# Side-chain replacements in a nanobody against a heme NO-binding domain protein

The target is a heme NO-binding domain-containing protein from Halobacteriales, possibly just one domain of it: MHGIVLKGLKDFVVTHHGHEAWQAIQTEAGLKGKIYVPVTEYPDEEVMTLVGAASSITDTDVPDLLEEFGRFLVTPLLETYGVHVNKDWTGLELVANVEKYIHTSLRAKEISAYTPPELQSGWIESDRVGIIYDSDRKLCHFARGLMVGIGQYFNDPLRIEEPSCMHNGDNQCRFVVSRAGTI

The starting binder is a 124-residue nanobody: QVQLQESGGGLVQAGGSLRLSCAASEHSFNIFLVGWFRQAPGKEREFVAAIDLRDGELYYADSVKGRFTISRDNAKRTQYLQMSSLKPEDTAVYYCAAVGVVLDDGHIRDKFYWGQGTQVTVSS

In silico complex, binder last:
Amino acid sequence: MHGIVLKGLKDFVVTHHGHEAWQAIQTEAGLKGKIYVPVTEYPDEEVMTLVGAASSITDTDVPDLLEEFGRFLVTPLLETYGVHVNKDWTGLELVANVEKYIHTSLRAKEISAYTPPELQSGWIESDRVGIIYDSDRKLCHFARGLMVGIGQYFNDPLRIEEPSCMHNGDNQCRFVVSRAGTI
Amino acid sequence: QVQLQESGGGLVQAGGSLRLSCAASEHSFNIFLVGWFRQAPGKEREFVAAIDLRDGELYYADSVKGRFTISRDNAKRTQYLQMSSLKPEDTAVYYCAAVGVVLDDGHIRDKFYWGQGTQVTVSS
Repeated sequence: MHGIVLKGLKDFVVTHHGHEAWQAIQTEAGLKGKIYVPVTEYPDEEVMTLVGAASSITDTDVPDLLEEFGRFLVTPLLETYGVHVNKDWTGLELVANVEKYIHTSLRAKEISAYTPPELQSGWIESDRVGIIYDSDRKLCHFARGLMVGIGQYFNDPLRIEEPSCMHNGDNQCRFVVSRAGTI
Repeated sequence: QVQLQESGGGLVQAGGSLRLSCAASEHSFNIFLVGWFRQAPGKEREFVAAIDLRDGELYYADSVKGRFTISRDNAKRTQYLQMSSLKPEDTAVYYCAAVGVVLDDGHIRDKFYWGQGTQVTVSS
């Protein structure tokens, strides 16, 4: 897992629950005092261990925690990596193109003929985007949070429907994303 | 193209101090992190200190906490490493680093820019 995600998780916890909560989470995870450099790689299990500890300490279930974290992380990701995103895009247009612009360090594995991409995106209608998420990381709620956060960042609120999901025993999550409307 | 130039290395006795400087010849708006790494003979290059330019957060390796201080003059595009209470195990080539964002083969990647390195030798 790329260190920007772990730095983001620390910043998310500190912002919403304070520094004491972050120290307690690290202690419960067996990672007391570890510092996450945003350009270094860390084991995926460290992220999931920290999320589990955060869920326990903040009394927030993992799905809700991951979705809220995904919303939070959009701003620092776009401020860092958004320089190569098309300046004329709206939030929905970014979501439609996310497969091309996902940071390689955020990918679970290499794409192959027998292994579909972790994330697939594309227009299914002029105003609707289809997303297929299938990863060993099983971060559907985090992906949902990122898409909601993209809509918020661009002032382009998004409606996200989930016709199939790993919650129902499916092997992948399918999202249909459209504009919710201007507020 | 970003080019990094280090200065301030040298020979110093244990317990002494040195200040390393690194100036960028050109600033890229894509640089989001600057820092220092070091490499001792026969070892891999290791992290020493960094500044996240997005929020100003400072990072230190455990081996240098309390002894080294990283700082930056944004106007001069120059970062500094103030090294104090130097130990023989701090002997290494110190590399200035900057990390930027590039589009490579249709994907966003981190790009490391390295200086040529400056020798720091701490004698007992």

The site on the target combines a loop running from I35 to V39, a helical face bearing K7, K10 and D11, a stretch from E79 to H84, and a region around K100 and Y101. Numbering is sequential along each chain and follows no antibody scheme.

All structures and binding outcomes here are computed predictions, and none comes from an assay. Each mutant is built on the incumbent, the best design so far, and compared with it.

## F112->L

Replacing F112 in CDR3 with leucine brings a large predicted loss. The phenylalanine rests against the target's V39, whereas the mutant cannot be placed on the target reliably. Leucine is also hydrophobic, so the ring's size or flat shape may be what matters.

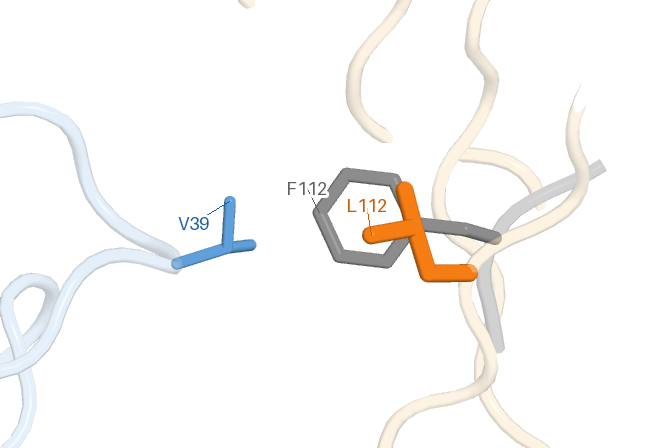
F112->L beside the target's V39, with the old side chain in gray, the new one in orange and target residues in blue. These views use one predicted model apiece and draw its polar contacts as dashes; the text counts only contacts that most of the models share.

## V99->T

V99->T, also in CDR3, is predicted to impair binding severely. The valine touches the target's V39, and with threonine there is no dependable model of the complex. The two side chains have nearly the same shape, which suggests that a hydroxyl is costly in this nonpolar contact.

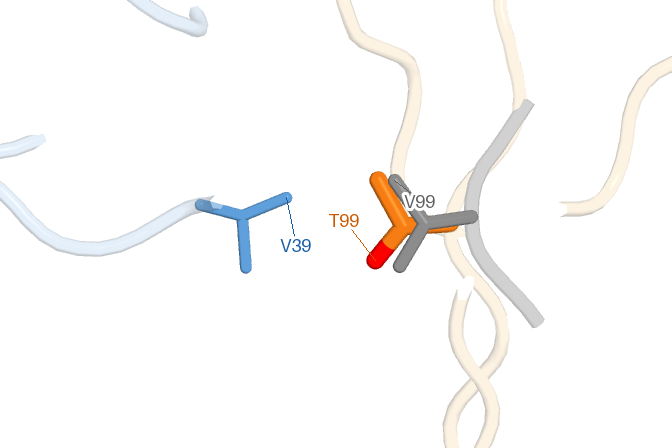
V99->T next to the target's V39.

## V101->L and L103->F

With V101->L and L103->F together in CDR3, the predicted effect is strongly negative. In the incumbent, V101 lies against the target's T80, Y81 and V83, and L103 against its H84. The mutant's placement is uncertain. Both replacements add bulk, so crowding is plausible, but neither can be blamed individually.

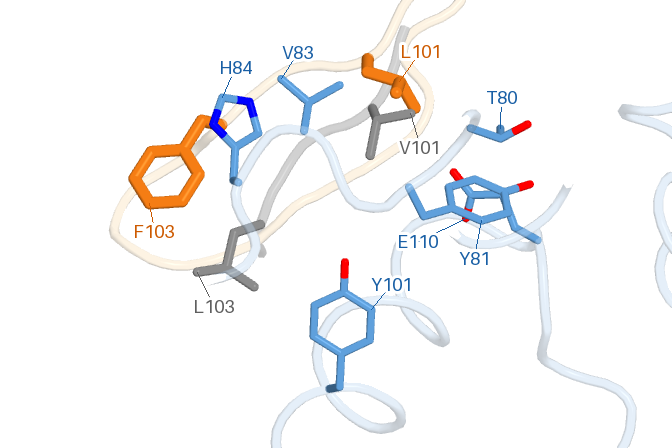
V101->L and L103->F near the target's T80, Y81, V83, H84 and Y101.

## D52->N

The CDR2 replacement D52->N outperforms the incumbent in silico and takes its place. Aspartate and asparagine alike only graze the target's K7 and P38. The visible change is at the binder's R54, which leaves the target's T80 and hydrogen bonds to the backbone of E79. Removing a nearby negative charge may free the arginine to move, though the direct contacts do not explain the gain.

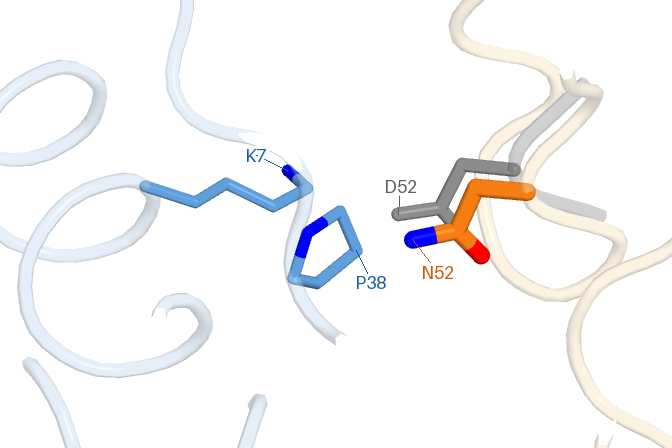
D52->N near the target's K7 and P38.

## E57->W and F112->K

Combining E57->W in CDR2 with F112->K in CDR3 gives a large predicted loss and no trustworthy complex. E57 forms salt bridges with the target's K7 and K10, which tryptophan cannot make. Lysine puts a charge where F112 meets the target's V39. Either could do the damage.

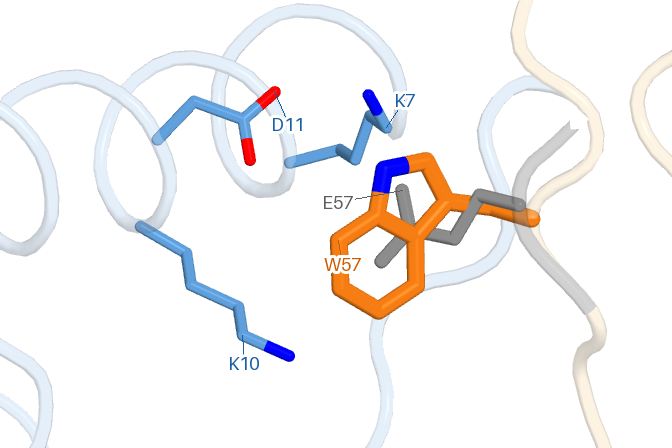
E57->W with the target's K7, K10 and D11.

## L103->F and I108->E

The CDR3 pair L103->F and I108->E underperforms badly in silico. The incumbent's L103 contacts the target's H84, and its I108 nestles against the target's Y81 and Y101. The mutant finds no convincing position. A carboxylate probably suits those aromatic rings poorly, although L103->F has now appeared in two losing pairs and may contribute.

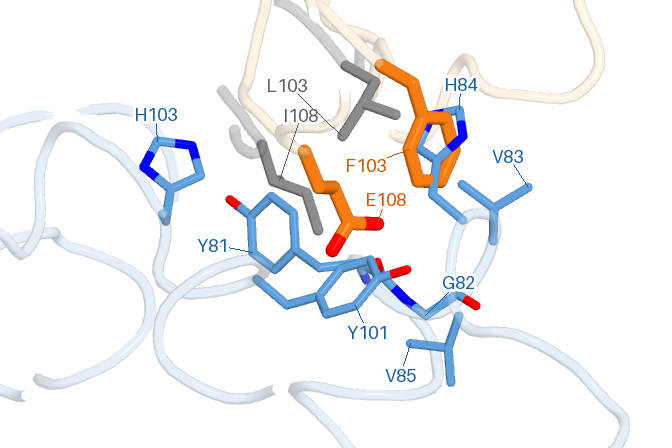
I108->E and L103->F, laid onto the earlier design's pose, near the target's Y81, V83, H84, Y101 and H103.

## G106->Y

For G106->Y in CDR3, the predicted effect is negative. Glycine just brushes the target's K100, and the much larger tyrosine manages only glancing contact with K100 and Y101. The binder's L103 also gains contact with the target's Y101. These contacts do not account for the loss, so the loop may simply favor glycine's backbone freedom.

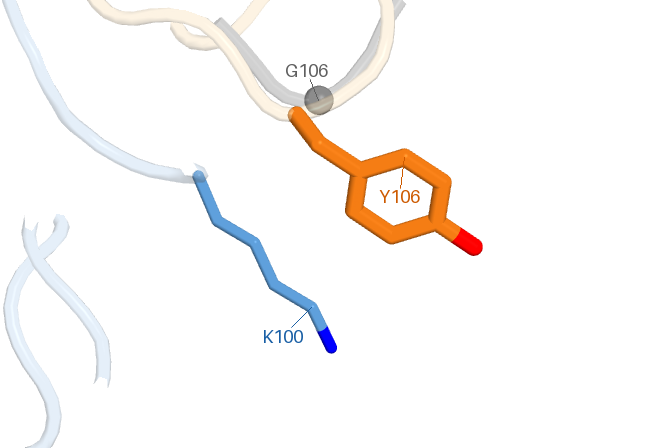
G106->Y beside the target's K100.

## Y59->R

Y59->R in CDR2 is predicted to impair binding greatly. The tyrosine spreads across the target's I35, Y36, V37 and P38, while the arginine mutant has no well-defined binding position. A flexible, charged side chain is likely a poor substitute for a ring on this largely nonpolar loop, especially with the target's lysines nearby.

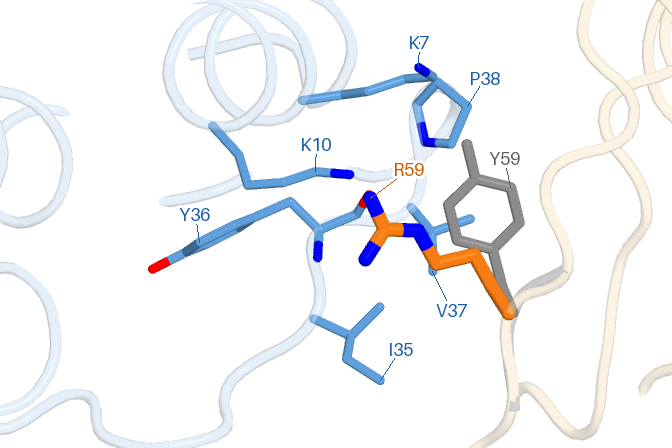
Y59->R, laid onto the earlier design's pose, with the target's K7, K10 and I35 to P38.

## D55->Q

A large predicted loss follows D55->Q in CDR2. The aspartate forms a salt bridge with the target's K7, despite sitting close to the like-charged D11. Glutamine keeps only a hydrogen bond to K7, and the binder's E57 loses its salt bridge to K10. Pairing with the lysines appears to be worth more than escaping D11.

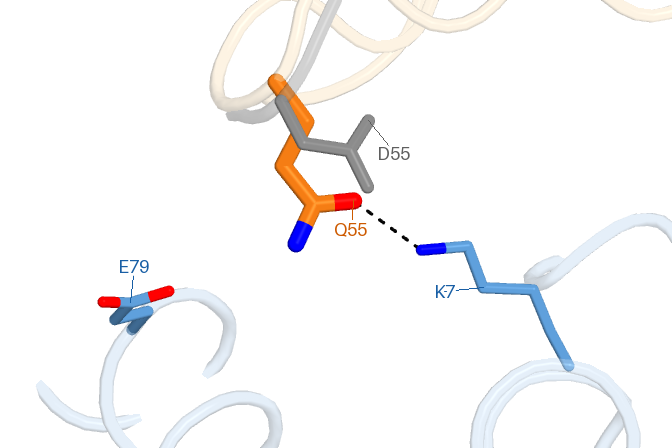
D55->Q with the target's K7 and E79.

## F29->S and D55->M

The mutant carrying F29->S in CDR1 and D55->M in CDR2 underperforms by a wide margin in silico. Serine gives up the phenylalanine's contact with the target's V83. Methionine hardly reaches the target's K7, and the bridge from the binder's E57 to K10 disappears again. New contacts from the binder's R54 to T80 and V101 to H84 do not compensate. The result fits a need for charge at position 55, though F29->S may share the blame.

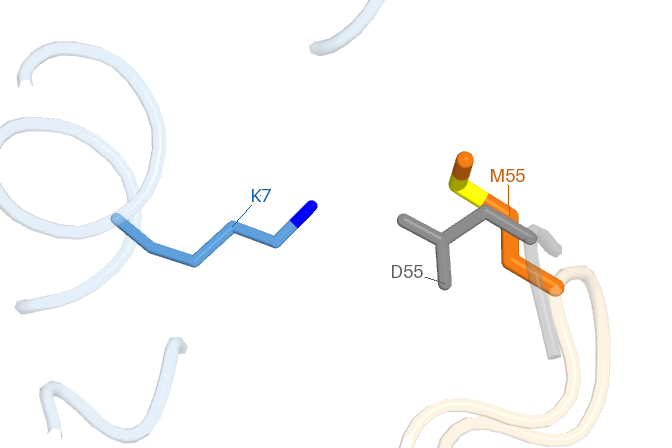
D55->M beside the target's K7.

## N30->Y and H107->Y

N30->Y in CDR1 and H107->Y in CDR3 together yield a predicted gain, and this mutant becomes the incumbent. Both old side chains make only marginal contact, N30 with the target's V83 and H84, and H107 with its K100 and T104.

The new Y30 lies against the target's T80 and V83 and hydrogen bonds to the backbone of E79 and T80. The new Y107 leans on the target's K100 and I111, and the binder's R54 gains a salt bridge with E79. Tyrosine offers reach, a broad ring and a hydroxyl, which plausibly suit these loosely filled spots. How the credit divides is unknown.

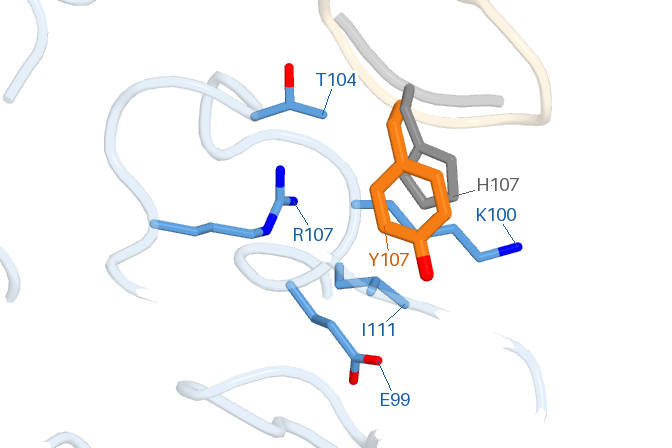
H107->Y among the target's E99, K100, T104, R107 and I111.

## I108->L

I108->L in CDR3 is predicted to impair binding. Leucine keeps the contacts with the target's Y81 and Y101 and adds H84, but other binder residues slip: F32 loses Y81, V101 loses V83, and Y107 loses I111. Isoleucine branches closer to the backbone, and that shape may help seat its neighbors.

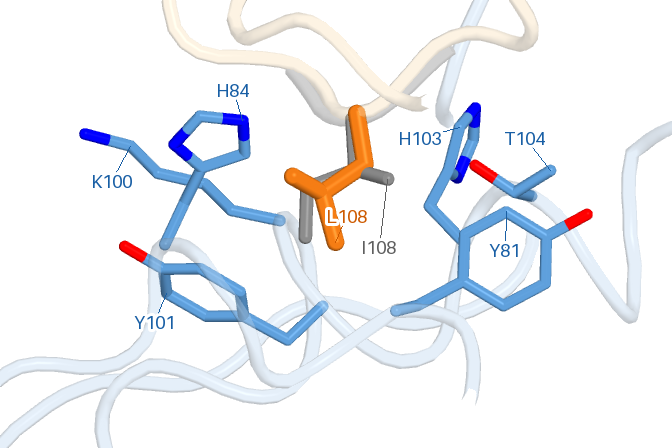
I108->L among the target's Y81, H84, K100, Y101, H103 and T104.

## L33->F and L103->E

The predicted effect of L33->F in CDR1 with L103->E in CDR3 is negative. Phenylalanine adds the target's V37 to leucine's contacts with P38 and V39. Glutamate trades the target's H84 for a salt bridge with K100, and the binder's V101 picks up T80. However, the binder's Y30 loses its backbone hydrogen bonds and its contact with T80, which may outweigh those additions.

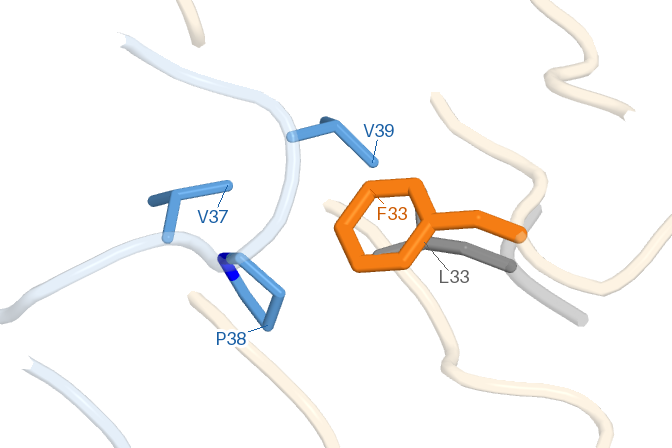
L33->F against the target's V37, P38 and V39.

## F32->Y and V101->F

Pairing F32->Y in CDR1 with V101->F in CDR3 produces a large predicted loss. F32 sits against the target's V39, T80 and Y81. The binder's V101 touches the target's Y81 and V83, and its backbone hydrogen bonds to H84. The mutant cannot be docked with confidence. Enlarging two residues that share Y81 may overfill the space.

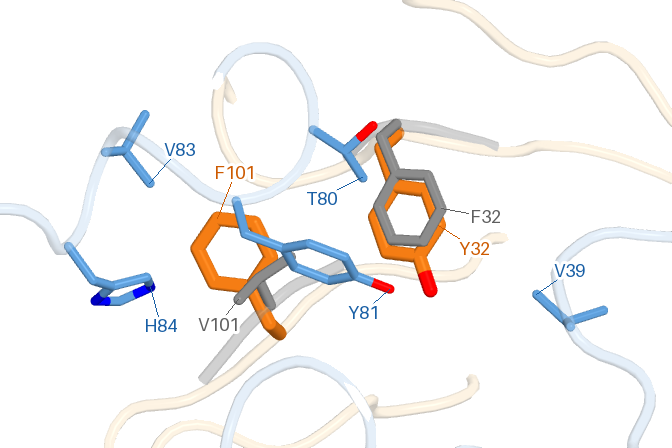
V101->F and F32->Y around the target's V39, T80, Y81, V83 and H84.

## L33->F

On its own, L33->F underperforms heavily in silico. The ring again reaches the target's V37 as well as P38 and V39. The binder's Y30 again loses its hold on E79 and T80, this time touching H84. That ties the disturbance to L33->F, perhaps through a shift of CDR1, and suggests that L103->E softened the earlier loss.

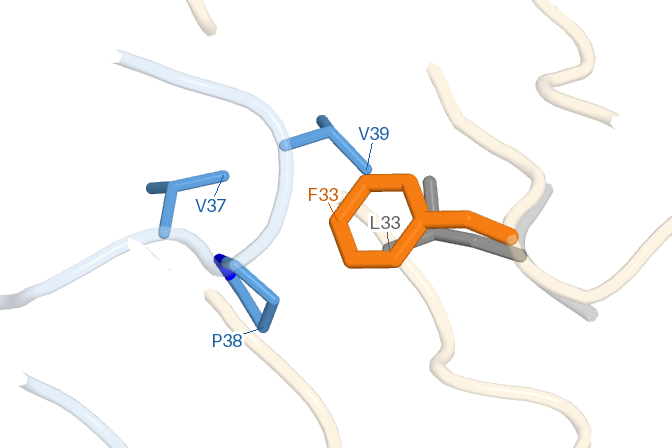
L33->F with the target's V37, P38 and V39.

## Y59->M and G106->Q

Y59->M in CDR2 plus G106->Q in CDR3 is predicted to impair binding. Methionine retains the target's I35 and P38 but drops Y36 and V37. Glutamine, like glycine, only skims the target's K100. Meanwhile the binder's Y107 loses K100 and I111, and its F32 loses Y81. Thinner coverage of the target's loop is one likely cause, but position 106 has also fared poorly without glycine before.

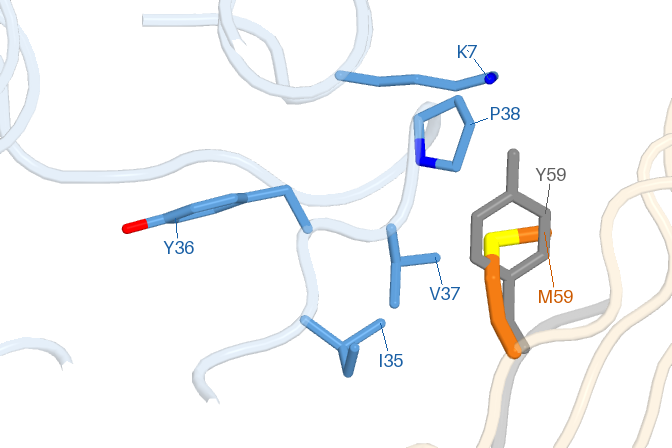
Y59->M with the target's K7, I35, Y36, V37 and P38.

## L33->F and R54->P

L33->F combined with R54->P in CDR2 is predicted to improve binding, making this mutant the incumbent. Phenylalanine covers the target's V37, P38 and V39 as before. Proline scarcely meets the target, giving up arginine's contact with P76, salt bridge with E79 and hydrogen bond to T80. It also removes a positive charge near the target's K7.

This time the binder's Y30 keeps its hydrogen bonds, and N52 settles against the target's P38. Proline may make room or stiffen CDR2 so that the larger ring fits. It reverses the outcome of L33->F alone, but its effect without that partner is untested.

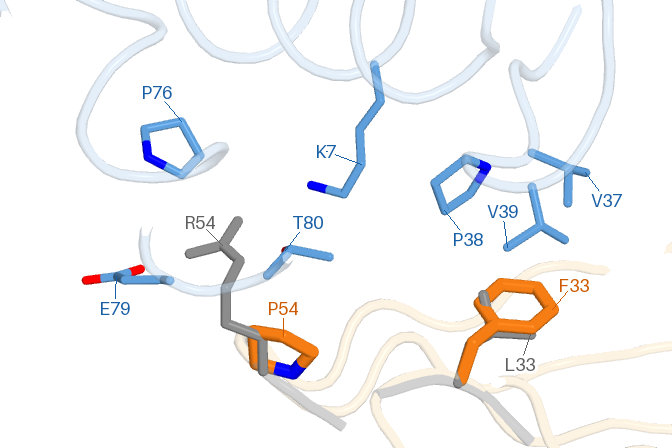
L33->F and R54->P with the target's K7, V37, P38, V39, P76, E79 and T80.

## Y30->V and F32->K

Two CDR1 replacements, Y30->V and F32->K, add up to a predicted loss. Valine keeps only the target's V83 and has no hydroxyl to bond with the backbone of E79 and T80. Lysine stays against the target's T80 and Y81 and hydrogen bonds to Y81, but lets go of V39. The binder's I108 gains H84. The new contacts seem too little to make up for the missing rings.

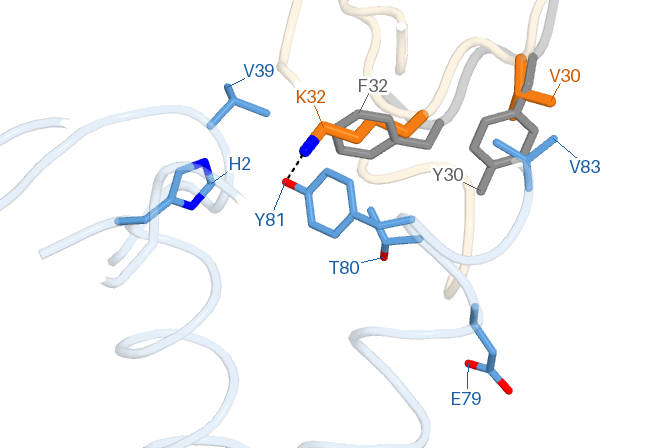
F32->K and Y30->V near the target's H2, V39, E79, T80, Y81 and V83.

## The resulting design

The best design overall carries N30->Y, L33->F, D52->N, R54->P and H107->Y. It far outperforms the starting nanobody in silico, and its interface is modelled with confidence.

Its sequence is: QVQLQESGGGLVQAGGSLRLSCAASEHSFYIFFVGWFRQAPGKEREFVAAINLPDGELYYADSVKGRFTISRDNAKRTQYLQMSSLKPEDTAVYYCAAVGVVLDDGYIRDKFYWGQGTQVTVSS

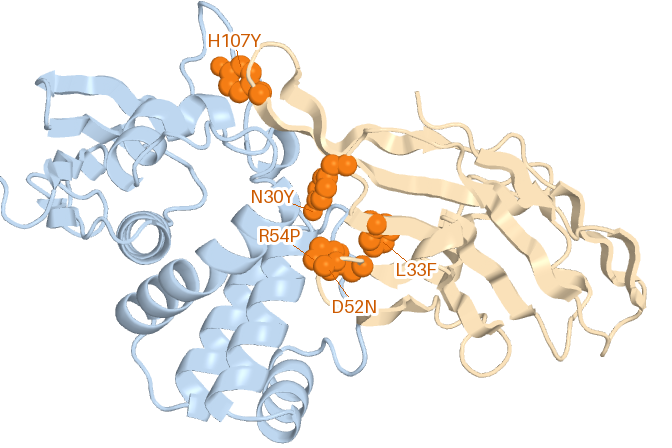
The whole final complex, with the target in pale blue, the binder in pale orange and side chains that differ from the start as orange spheres.

## What this target wants from a binder

The predictions favor close nonpolar coverage of the target's I35 to V39 loop. The binder's F32, V99 and F112 converge on V39, while F33, Y59 and framework residue F47 cover V37. Even conservative replacements at 99 and 112 bring large predicted losses, as does arginine at 59. Phenylalanine at 33 is favored only alongside proline at 54.

Facing the target's K7 and K10, the models favor keeping the binder's acidic D55 and E57, with firmer evidence for D55. Neutral asparagine is preferred at nearby position 52.

Around the target's E79 to H84, the favored binder has a tyrosine at 30 that reaches the backbone, a compact valine at 101 and isoleucine at 108. Its D110, never varied, hydrogen bonds to the target's H2, Y81 and H103. Toward the target's K100 and I111, the favored pairing is glycine at 106 and tyrosine at 107.

The predictions argue against putting polar or charged groups into the nonpolar contacts, enlarging residues around the target's Y81, and gaining a contact at the cost of the binder's Y30 hydrogen bonds.